Reading an Antibody Interface on NAD-Glutamate Dehydrogenase, Swap by Swap

The target was NAD-glutamate dehydrogenase from Streptomyces, shown here as a sequence that may be only one of its domains.

Target sequence: MTIAGVSPVGELVDVFVIYEDGTPAHMQVLAGTEPMLSRPGAFVSRAEYGERVRELREGTAARVAELEAADEAHHRADYDALRAAGVAEDSARRLSGYGGA

The binder was an antibody Fv, a heavy-chain and a light-chain variable domain, with each chain numbered sequentially from its first residue.

Starting binder: VH: EVQLQESGPSLVKPSQTLSLTCSVTGDSVTKNAWSWIRKFPGNKLEYMGYIKPSGRARYHPSLKSRISITRDTSKNQHYLQLSSVTTEDTATYYCANKKLSYWGEGTLVTVSA VL: DIVLTQSPATLSVTPGDSVSLSCRASQSVIDTLHWYQQKSHESPRLLIKYTFESESGIPSRFSGSGSGTDFTLSINSVETEDFGMYFCQQSLGRFATFGGGTKLEIK

Folding the sequences together gives this model.
Amino acid sequence: MTIAGVSPVGELVDVFVIYEDGTPAHMQVLAGTEPMLSRPGAFVSRAEYGERVRELREGTAARVAELEAADEAHHRADYDALRAAGVAEDSARRLSGYGGA
Amino acid sequence: EVQLQESGPSLVKPSQTLSLTCSVTGDSVTKNAWSWIRKFPGNKLEYMGYIKPSGRARYHPSLKSRISITRDTSKNQHYLQLSSVTTEDTATYYCANKKLSYWGEGTLVTVSA
Amino acid sequence: DIVLTQSPATLSVTPGDSVSLSCRASQSVIDTLHWYQQKSHESPRLLIKYTFESESGIPSRFSGSGSGTDFTLSINSVETEDFGMYFCQQSLGRFATFGGGTKLEIK
Repeated sequence: MTIAGVSPVGELVDVFVIYEDGTPAHMQVLAGTEPMLSRPGAFVSRAEYGERVRELREGTAARVAELEAADEAHHRADYDALRAAGVAEDSARRLSGYGGA
Repeated sequence: EVQLQESGPSLVKPSQTLSLTCSVTGDSVTKNAWSWIRKFPGNKLEYMGYIKPSGRARYHPSLKSRISITRDTSKNQHYLQLSSVTTEDTATYYCANKKLSYWGEGTLVTVSA
Repeated sequence: DIVLTQSPATLSVTPGDSVSLSCRASQSVIDTLHWYQQKSHESPRLLIKYTFESESGIPSRFSGSGSGTDFTLSINSVETEDFGMYFCQQSLGRFATFGGGTKLEIK
């Protein structure tokens, strides 16, 4: 940011927070100041913030995968019913939305 | 670094088939899922469908009678075909990865008599 | 499809103002809500993924919050390069859907 490699008074620094509900936040504040939190939380290290973010991402990916699996099972049932009724494989896939294995 | 580039005709006549190519560099077309998105005049974005690593495609229901997404693994490309186009298909077409974190530059396709 | 409704449609501000853009989902998307910026003649640029996680290289003045159905993109002290369109996008469903956009323009 600064050309001389020395920041003027009021340099921004990174601050990391984990609120009581587990939500991480990243903000920049003027050096030497402490931001007011809009709700209860704790200031944490960059490493703690990063681990919390990764944990949430992994948990969300798992939840999404479960929902996708349930949705595909639904489409598989529709596909199977169409095939049992004599619909050709390609047509049954398009009509049911089953993309399957 | 993943890079995506759309190519194809910029002008298509009504009732024809719109055909676009997405060239992928920096990743393998077989290792990820790849998407097509279009942006209409007026800034409406529409997700069209994607092709899975297995090579099977999934299509948005509003398009599934007219859309085909395929690939050529030897060229590291995937393709969009949209049949029976009308002027309402005029849009900027983008290819992207499934997570929509890498986008091509987009190509404007105008459907006009 | 999960409908995303963005408000306001247009937001006119002076550089230096702080703003919030709203995205509401027709059903819960958990935290699978992402924000994009698109300037004229450019491709969409991912800013915030999974509600609050900044993409690499994105200025820290951009932040996201919310959960479930109500989401906010905040821009602290808008800069002149920030003017353009902002879209939210959900990735819970099989096919992504996008909000109608908020245009951020100079007052």

The structures, and the direction of every change in binding, were computed predictions that no measurement has confirmed.

The first mutant carried two light-chain swaps: phenylalanine 52 to leucine in CDR-L2, and arginine 94 to tyrosine in CDR-L3. Phe52 had packed on the target's Pro24, while Arg94 had packed on and salt-bridged target Asp71 and hydrogen-bonded to His75. The mutant ranked worse than the starting design, which stayed the running best. Its modelled placement was too uncertain to read contacts from. Losing arginine's positive charge beside Asp71 probably hurt, but the pair leaves the blame unassigned.

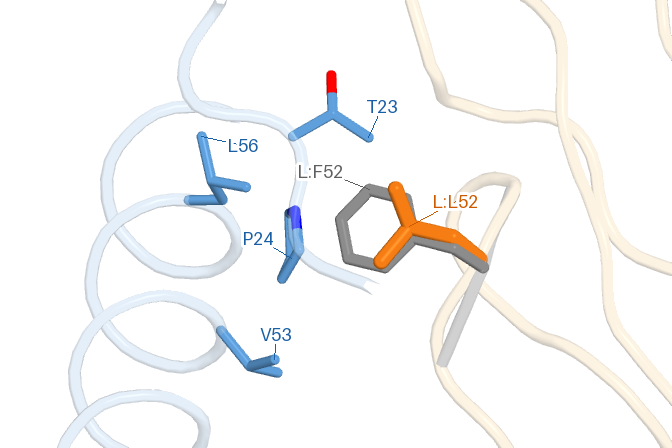
Light-chain phenylalanine 52 to leucine, laid onto the earlier design's pose, near target Thr23, Pro24, Val53 and Leu56; old side chain gray, new one orange, target residues blue. The close-ups each come from a single predicted structure, whose polar contacts are dashed; some don't hold up in repeat predictions, and the text doesn't count them.

The next mutant had a single swap in CDR-L2, light-chain tyrosine 50 to valine. Tyr50 had packed on target Arg57. Predicted affinity fell sharply, and the running best was unchanged. No reliable pose came with the result. Valine is smaller and has no aromatic ring, so it likely offered Arg57 much less to pack against.

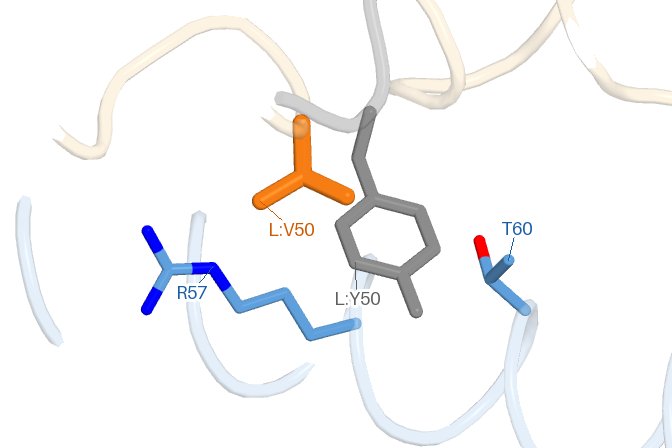
Light-chain tyrosine 50 to valine, with target Arg57 and Thr60.

Another mutant paired heavy-chain tyrosine 59 to glutamine, in CDR-H2, with light-chain tyrosine 50 to glutamine. Heavy-chain Tyr59 had no steady contact with the target; light-chain Tyr50 packed on Arg57 as before. The pair was inferior by the score and was set aside. The model could not place it dependably. Loss of the light-chain ring is a plausible cause, though the heavy-chain swap may have contributed.

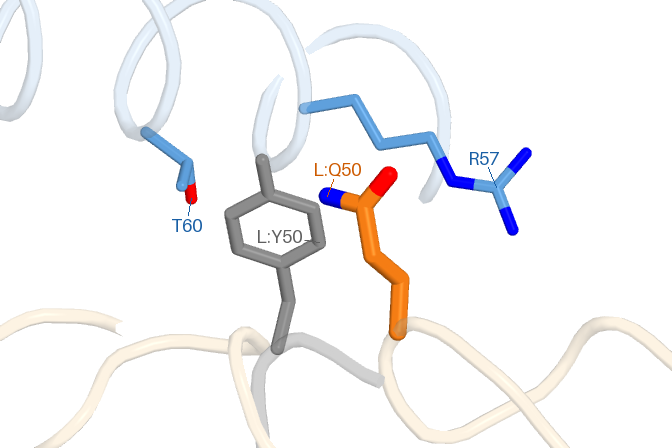
Light-chain tyrosine 50 to glutamine, with target Arg57 and Thr60.

Then came heavy-chain arginine 58 to glutamine, in CDR-H2, with light-chain threonine 32 to leucine, in CDR-L1. Arg58 had formed a salt bridge with target Glu72, and Thr32 had only grazed Thr60. The mutant ranked level with the running best, which was kept. The pose moved: Gln58 lightly touched Gly97, Tyr98 and Gly99, Leu32 packed on Thr60, and heavy-chain Lys52 gained a hydrogen bond to the backbone of Gly99. These gains may have offset the lost charge pairing.

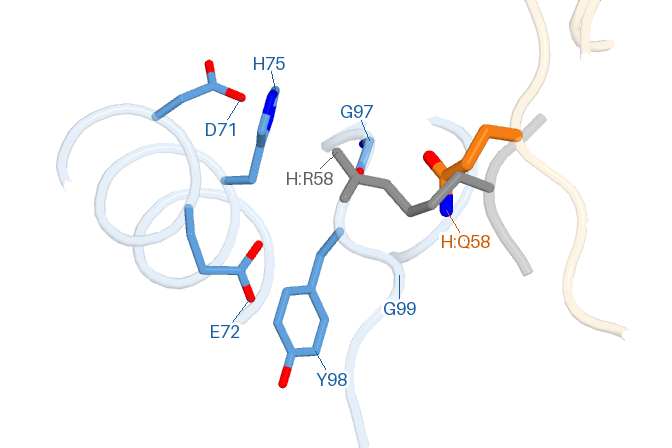
Heavy-chain arginine 58 to glutamine, near target Asp71, Glu72, His75, Gly97, Tyr98 and Gly99.

Two light-chain swaps followed: isoleucine 30 to leucine in CDR-L1 and leucine 92 to isoleucine in CDR-L3. Ile30 had packed on target Arg63, and Leu92 on Leu67. The predicted affinity barely moved, so the running best stood. Leu30 packed on Thr60 as well as Arg63, Ile92 still packed on Leu67, and light-chain Asn76 gained a hydrogen bond to Gln28 as the pose shifted. Since all four side chains are hydrophobic and similar in size, near-equivalence is unsurprising.

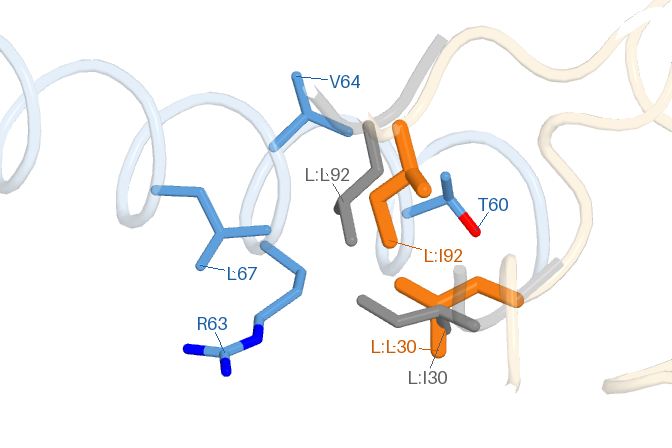
Light-chain isoleucine 30 to leucine and leucine 92 to isoleucine, near target Thr60, Arg63, Val64 and Leu67.

Light-chain position 50 was changed again, this time tyrosine 50 to aspartate alone. The old residue's contact was still its packing on Arg57. This mutant ranked worse, leaving the running best in place. Its pose was not trustworthy. An acidic side chain might have been expected to attract Arg57, yet that possible charge attraction evidently did not make up for the lost tyrosine in the prediction.

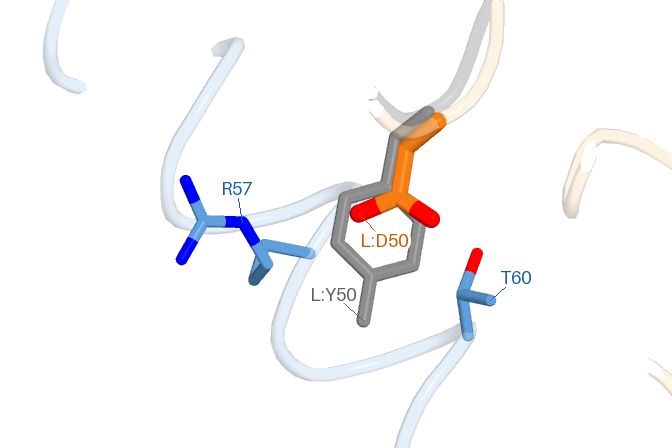
Light-chain tyrosine 50 to aspartate, laid onto the earlier design's pose, with target Arg57 and Thr60.

In CDR-L3, light-chain leucine 92 to proline was combined with arginine 94 to isoleucine. Leu92 had packed on Leu67; Arg94 had held Asp71 through packing and a salt bridge, and His75 through a hydrogen bond. By the score the mutant was inferior, and it was not carried forward. Again the model offered no firm contacts. Isoleucine cannot pair with Asp71's charge, which may explain part of the drop, but proline could equally have contributed.

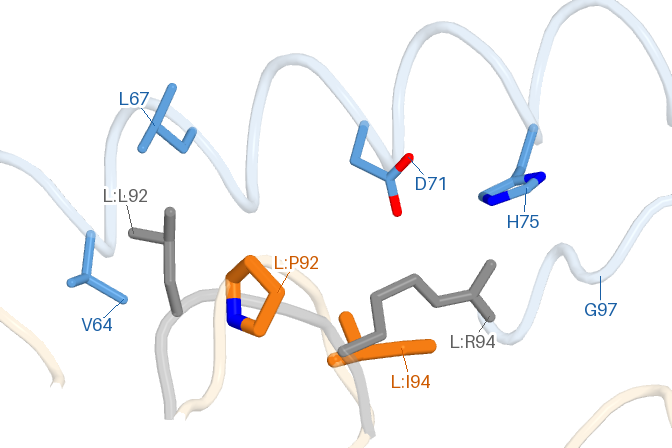
Light-chain leucine 92 to proline and arginine 94 to isoleucine, laid onto the earlier design's pose, near target Val64, Leu67, Asp71, His75 and Gly97.

The following mutant joined heavy-chain tyrosine 59 to glutamate with light-chain aspartate 31 to valine, in CDR-L1. Tyr59 still lacked a steady target contact, and Asp31 had hydrogen-bonded to Thr60. The ranking was essentially unchanged, and the running best remained. Glu59 made no steady contact either. In a shifted pose, Val31 packed on Leu56 and light-chain Thr32 packed on Thr60. Hydrophobic packing perhaps compensated for the lost hydrogen bond.

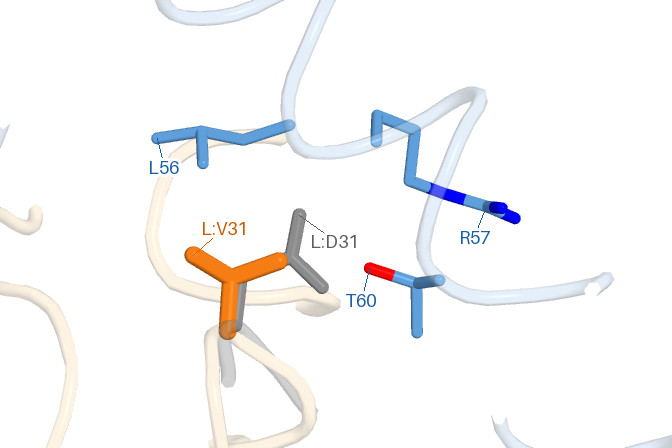
Light-chain aspartate 31 to valine, with the old binder laid onto the new pose, near target Leu56, Arg57 and Thr60.

A single CDR-L3 swap came next, light-chain glycine 93 to arginine. Gly93 had made no steady contact with the target. Predicted affinity rose, and this mutant became the running best. Arg93 packed on Leu67 and formed a salt bridge with Asp71, while neighbouring Arg94 lost its own salt bridge to that aspartate. Heavy-chain Arg58 also gained packing on Gly99 as the pose shifted. A long, positively charged side chain in place of a bare glycine probably suited the acidic Asp71.

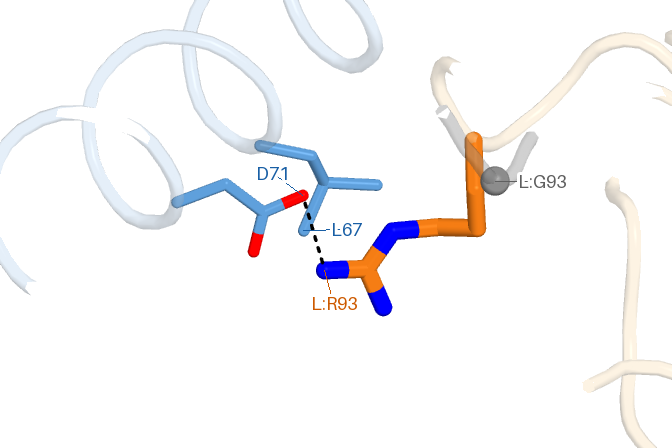
Light-chain glycine 93 to arginine, with target Leu67 and Asp71.

Against that new reference, light-chain tyrosine 50 to glycine was tried together with arginine 93 to threonine. Tyr50 packed on Arg57, and Arg93 held Leu67 and Asp71. The mutant ranked worse, so the arginine-93 design stayed. Gly50 hardly reached Arg57 and Thr93 had no steady contact, although Arg94 recovered its salt bridge with Asp71. Two larger side chains had given way to small ones, and the shares of the loss cannot be separated.

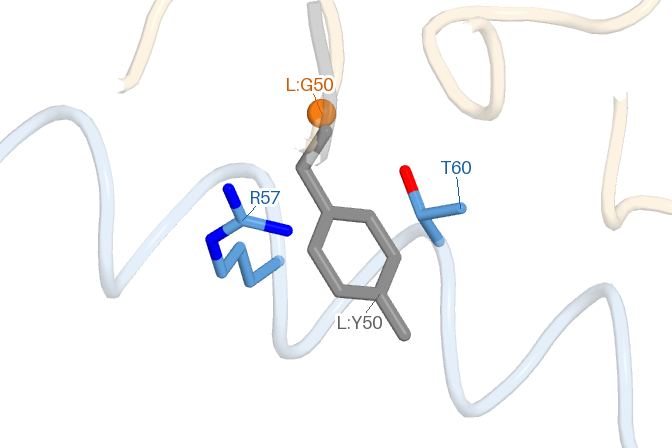
Light-chain tyrosine 50 to glycine, with target Arg57 and Thr60.

Position 93 was then tested alone, with light-chain arginine 93 to tryptophan. The arginine had packed on Leu67 and salt-bridged Asp71. The tryptophan mutant was inferior by the score and was dropped. Trp93 packed on both Leu67 and Asp71, so contact survived, but the salt bridge did not. Bulk and aromaticity apparently could not replace the positive charge.

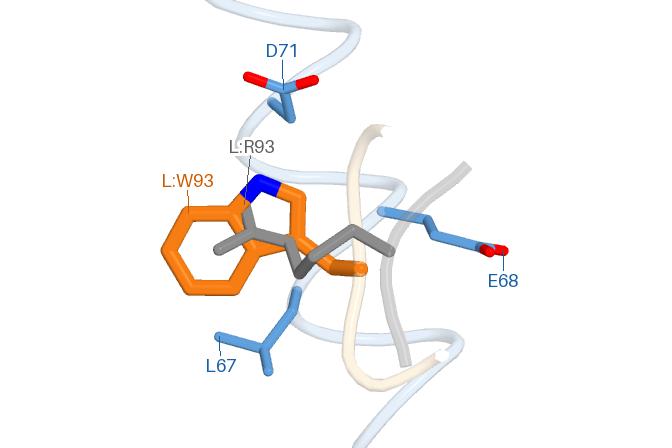
Light-chain arginine 93 to tryptophan, near target Leu67, Glu68 and Asp71.

Next, light-chain aspartate 31 to lysine accompanied tyrosine 50 to glutamine. Asp31 had hydrogen-bonded to and packed on Thr60, and Tyr50 had packed on Arg57. This mutant came out about even, and the running best was retained. Lys31 and Gln50 made only slight contacts, but the pose shifted: heavy-chain Arg58 gained a hydrogen bond to the backbone of Tyr98, and light-chain Ser65 one to Arg39, while light-chain Ser60 lost its bond to Gln28. The contacts do not clearly explain the tie.

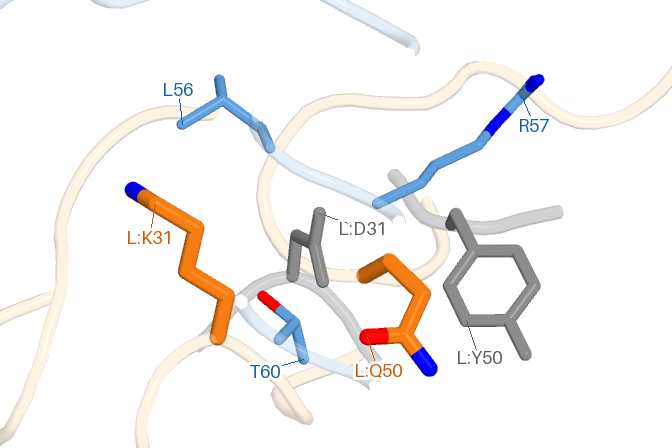
Light-chain aspartate 31 to lysine and tyrosine 50 to glutamine, near target Leu56, Arg57 and Thr60.

Heavy-chain arginine 58 to lysine was then paired with light-chain threonine 32 to alanine. Arg58 had salt-bridged Glu72 and packed on Gly99; Thr32 had only brushed Thr60 and Val64. The pair was superior by the score and became the running best. Lys58 kept the salt bridge and added a hydrogen bond to the backbone of Gly97, while Ala32 still touched Thr60 lightly. Lysine's retained positive charge fits the result, though alanine's share is unknown.

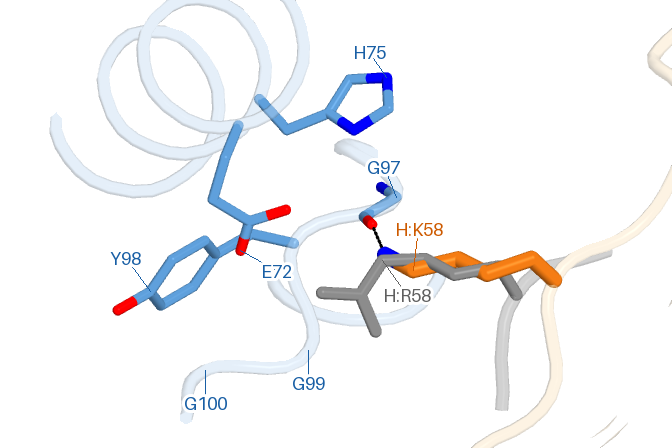
Heavy-chain arginine 58 to lysine, near target Glu72, His75, Gly97, Tyr98, Gly99 and Gly100.

From there, light-chain aspartate 31 to asparagine was combined with leucine 92 to phenylalanine. Asp31 had hydrogen-bonded to Thr60 and to the backbone of Arg57, and packed on Leu56 and Arg57; Leu92 had packed on Arg63 and Leu67. The mutant ranked better and was carried forward as the running best. Asn31 hydrogen-bonded to and packed on Thr60, and Phe92 packed on Leu67. Heavy-chain Lys52 gained a hydrogen bond to the backbone of Gly99. Phenylalanine's larger hydrophobic surface may have helped, but the swaps were not separated.

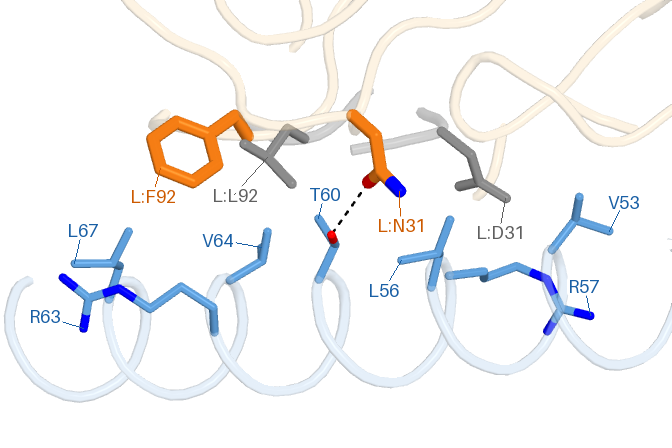
Light-chain aspartate 31 to asparagine and leucine 92 to phenylalanine, near target Val53, Leu56, Arg57, Thr60, Arg63, Val64 and Leu67.

One more mutant returned light-chain phenylalanine 92 to leucine and arginine 93 to glycine. Phe92 had packed on Leu67, and Arg93 had salt-bridged Asp71. Predicted affinity fell, and the running best was kept. Leu92 still packed on Leu67, but Gly93 made no steady contact. Heavy-chain Lys58 gained a hydrogen bond to His75, evidently too little to compensate. Loss of the charge at 93 is a likely contributor.

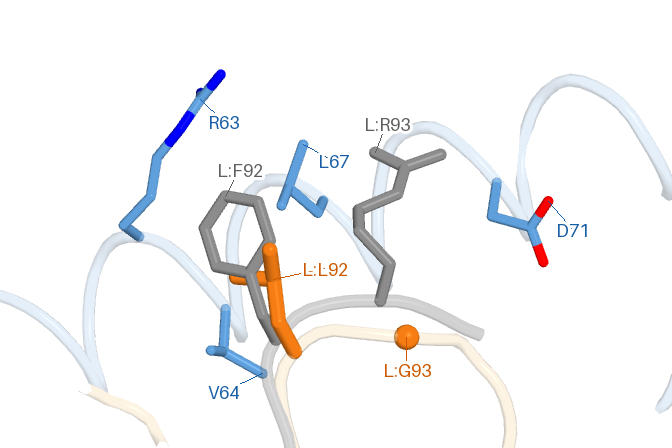
Light-chain phenylalanine 92 to leucine and arginine 93 to glycine, near target Arg63, Val64, Leu67 and Asp71.

That ended the run. The overall best was the mutant with Asn31 and Phe92, which also carried light-chain Ala32 and Arg93 and heavy-chain Lys58. It ranked far better than the starting design.

Best design: VH: EVQLQESGPSLVKPSQTLSLTCSVTGDSVTKNAWSWIRKFPGNKLEYMGYIKPSGRAKYHPSLKSRISITRDTSKNQHYLQLSSVTTEDTATYYCANKKLSYWGEGTLVTVSA VL: DIVLTQSPATLSVTPGDSVSLSCRASQSVINALHWYQQKSHESPRLLIKYTFESESGIPSRFSGSGSGTDFTLSINSVETEDFGMYFCQQSFRRFATFGGGTKLEIK

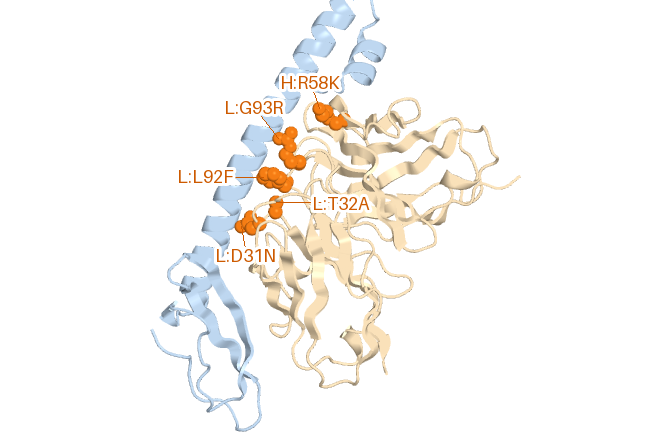
The whole complex, target pale blue and binder pale orange, with side chains that differ from the start as orange spheres.

What does this target want from a binder? The predictions favored a positive charge at light-chain 93, facing Asp71: arginine beat glycine and tryptophan in single swaps. They also favored tyrosine at light-chain 50, against Arg57. Valine and aspartate each failed there alone, although glutamine drew level in one pairing. Light-chain 92 suited a hydrophobic side chain facing Leu67, perhaps phenylalanine, while proline is a risk. Heavy-chain 58 suited a positive residue near Glu72, possibly lysine best, yet glutamine tied in a pair. Light-chain 31 was tolerant, with asparagine in the best design. Keeping light-chain Phe52 and Arg94 is prudent, since the pairs that altered them ranked worse, but neither was tested alone. Above all, avoid stripping the ring from light-chain 50 or the charge from light-chain 93 without a new contact to repay the loss.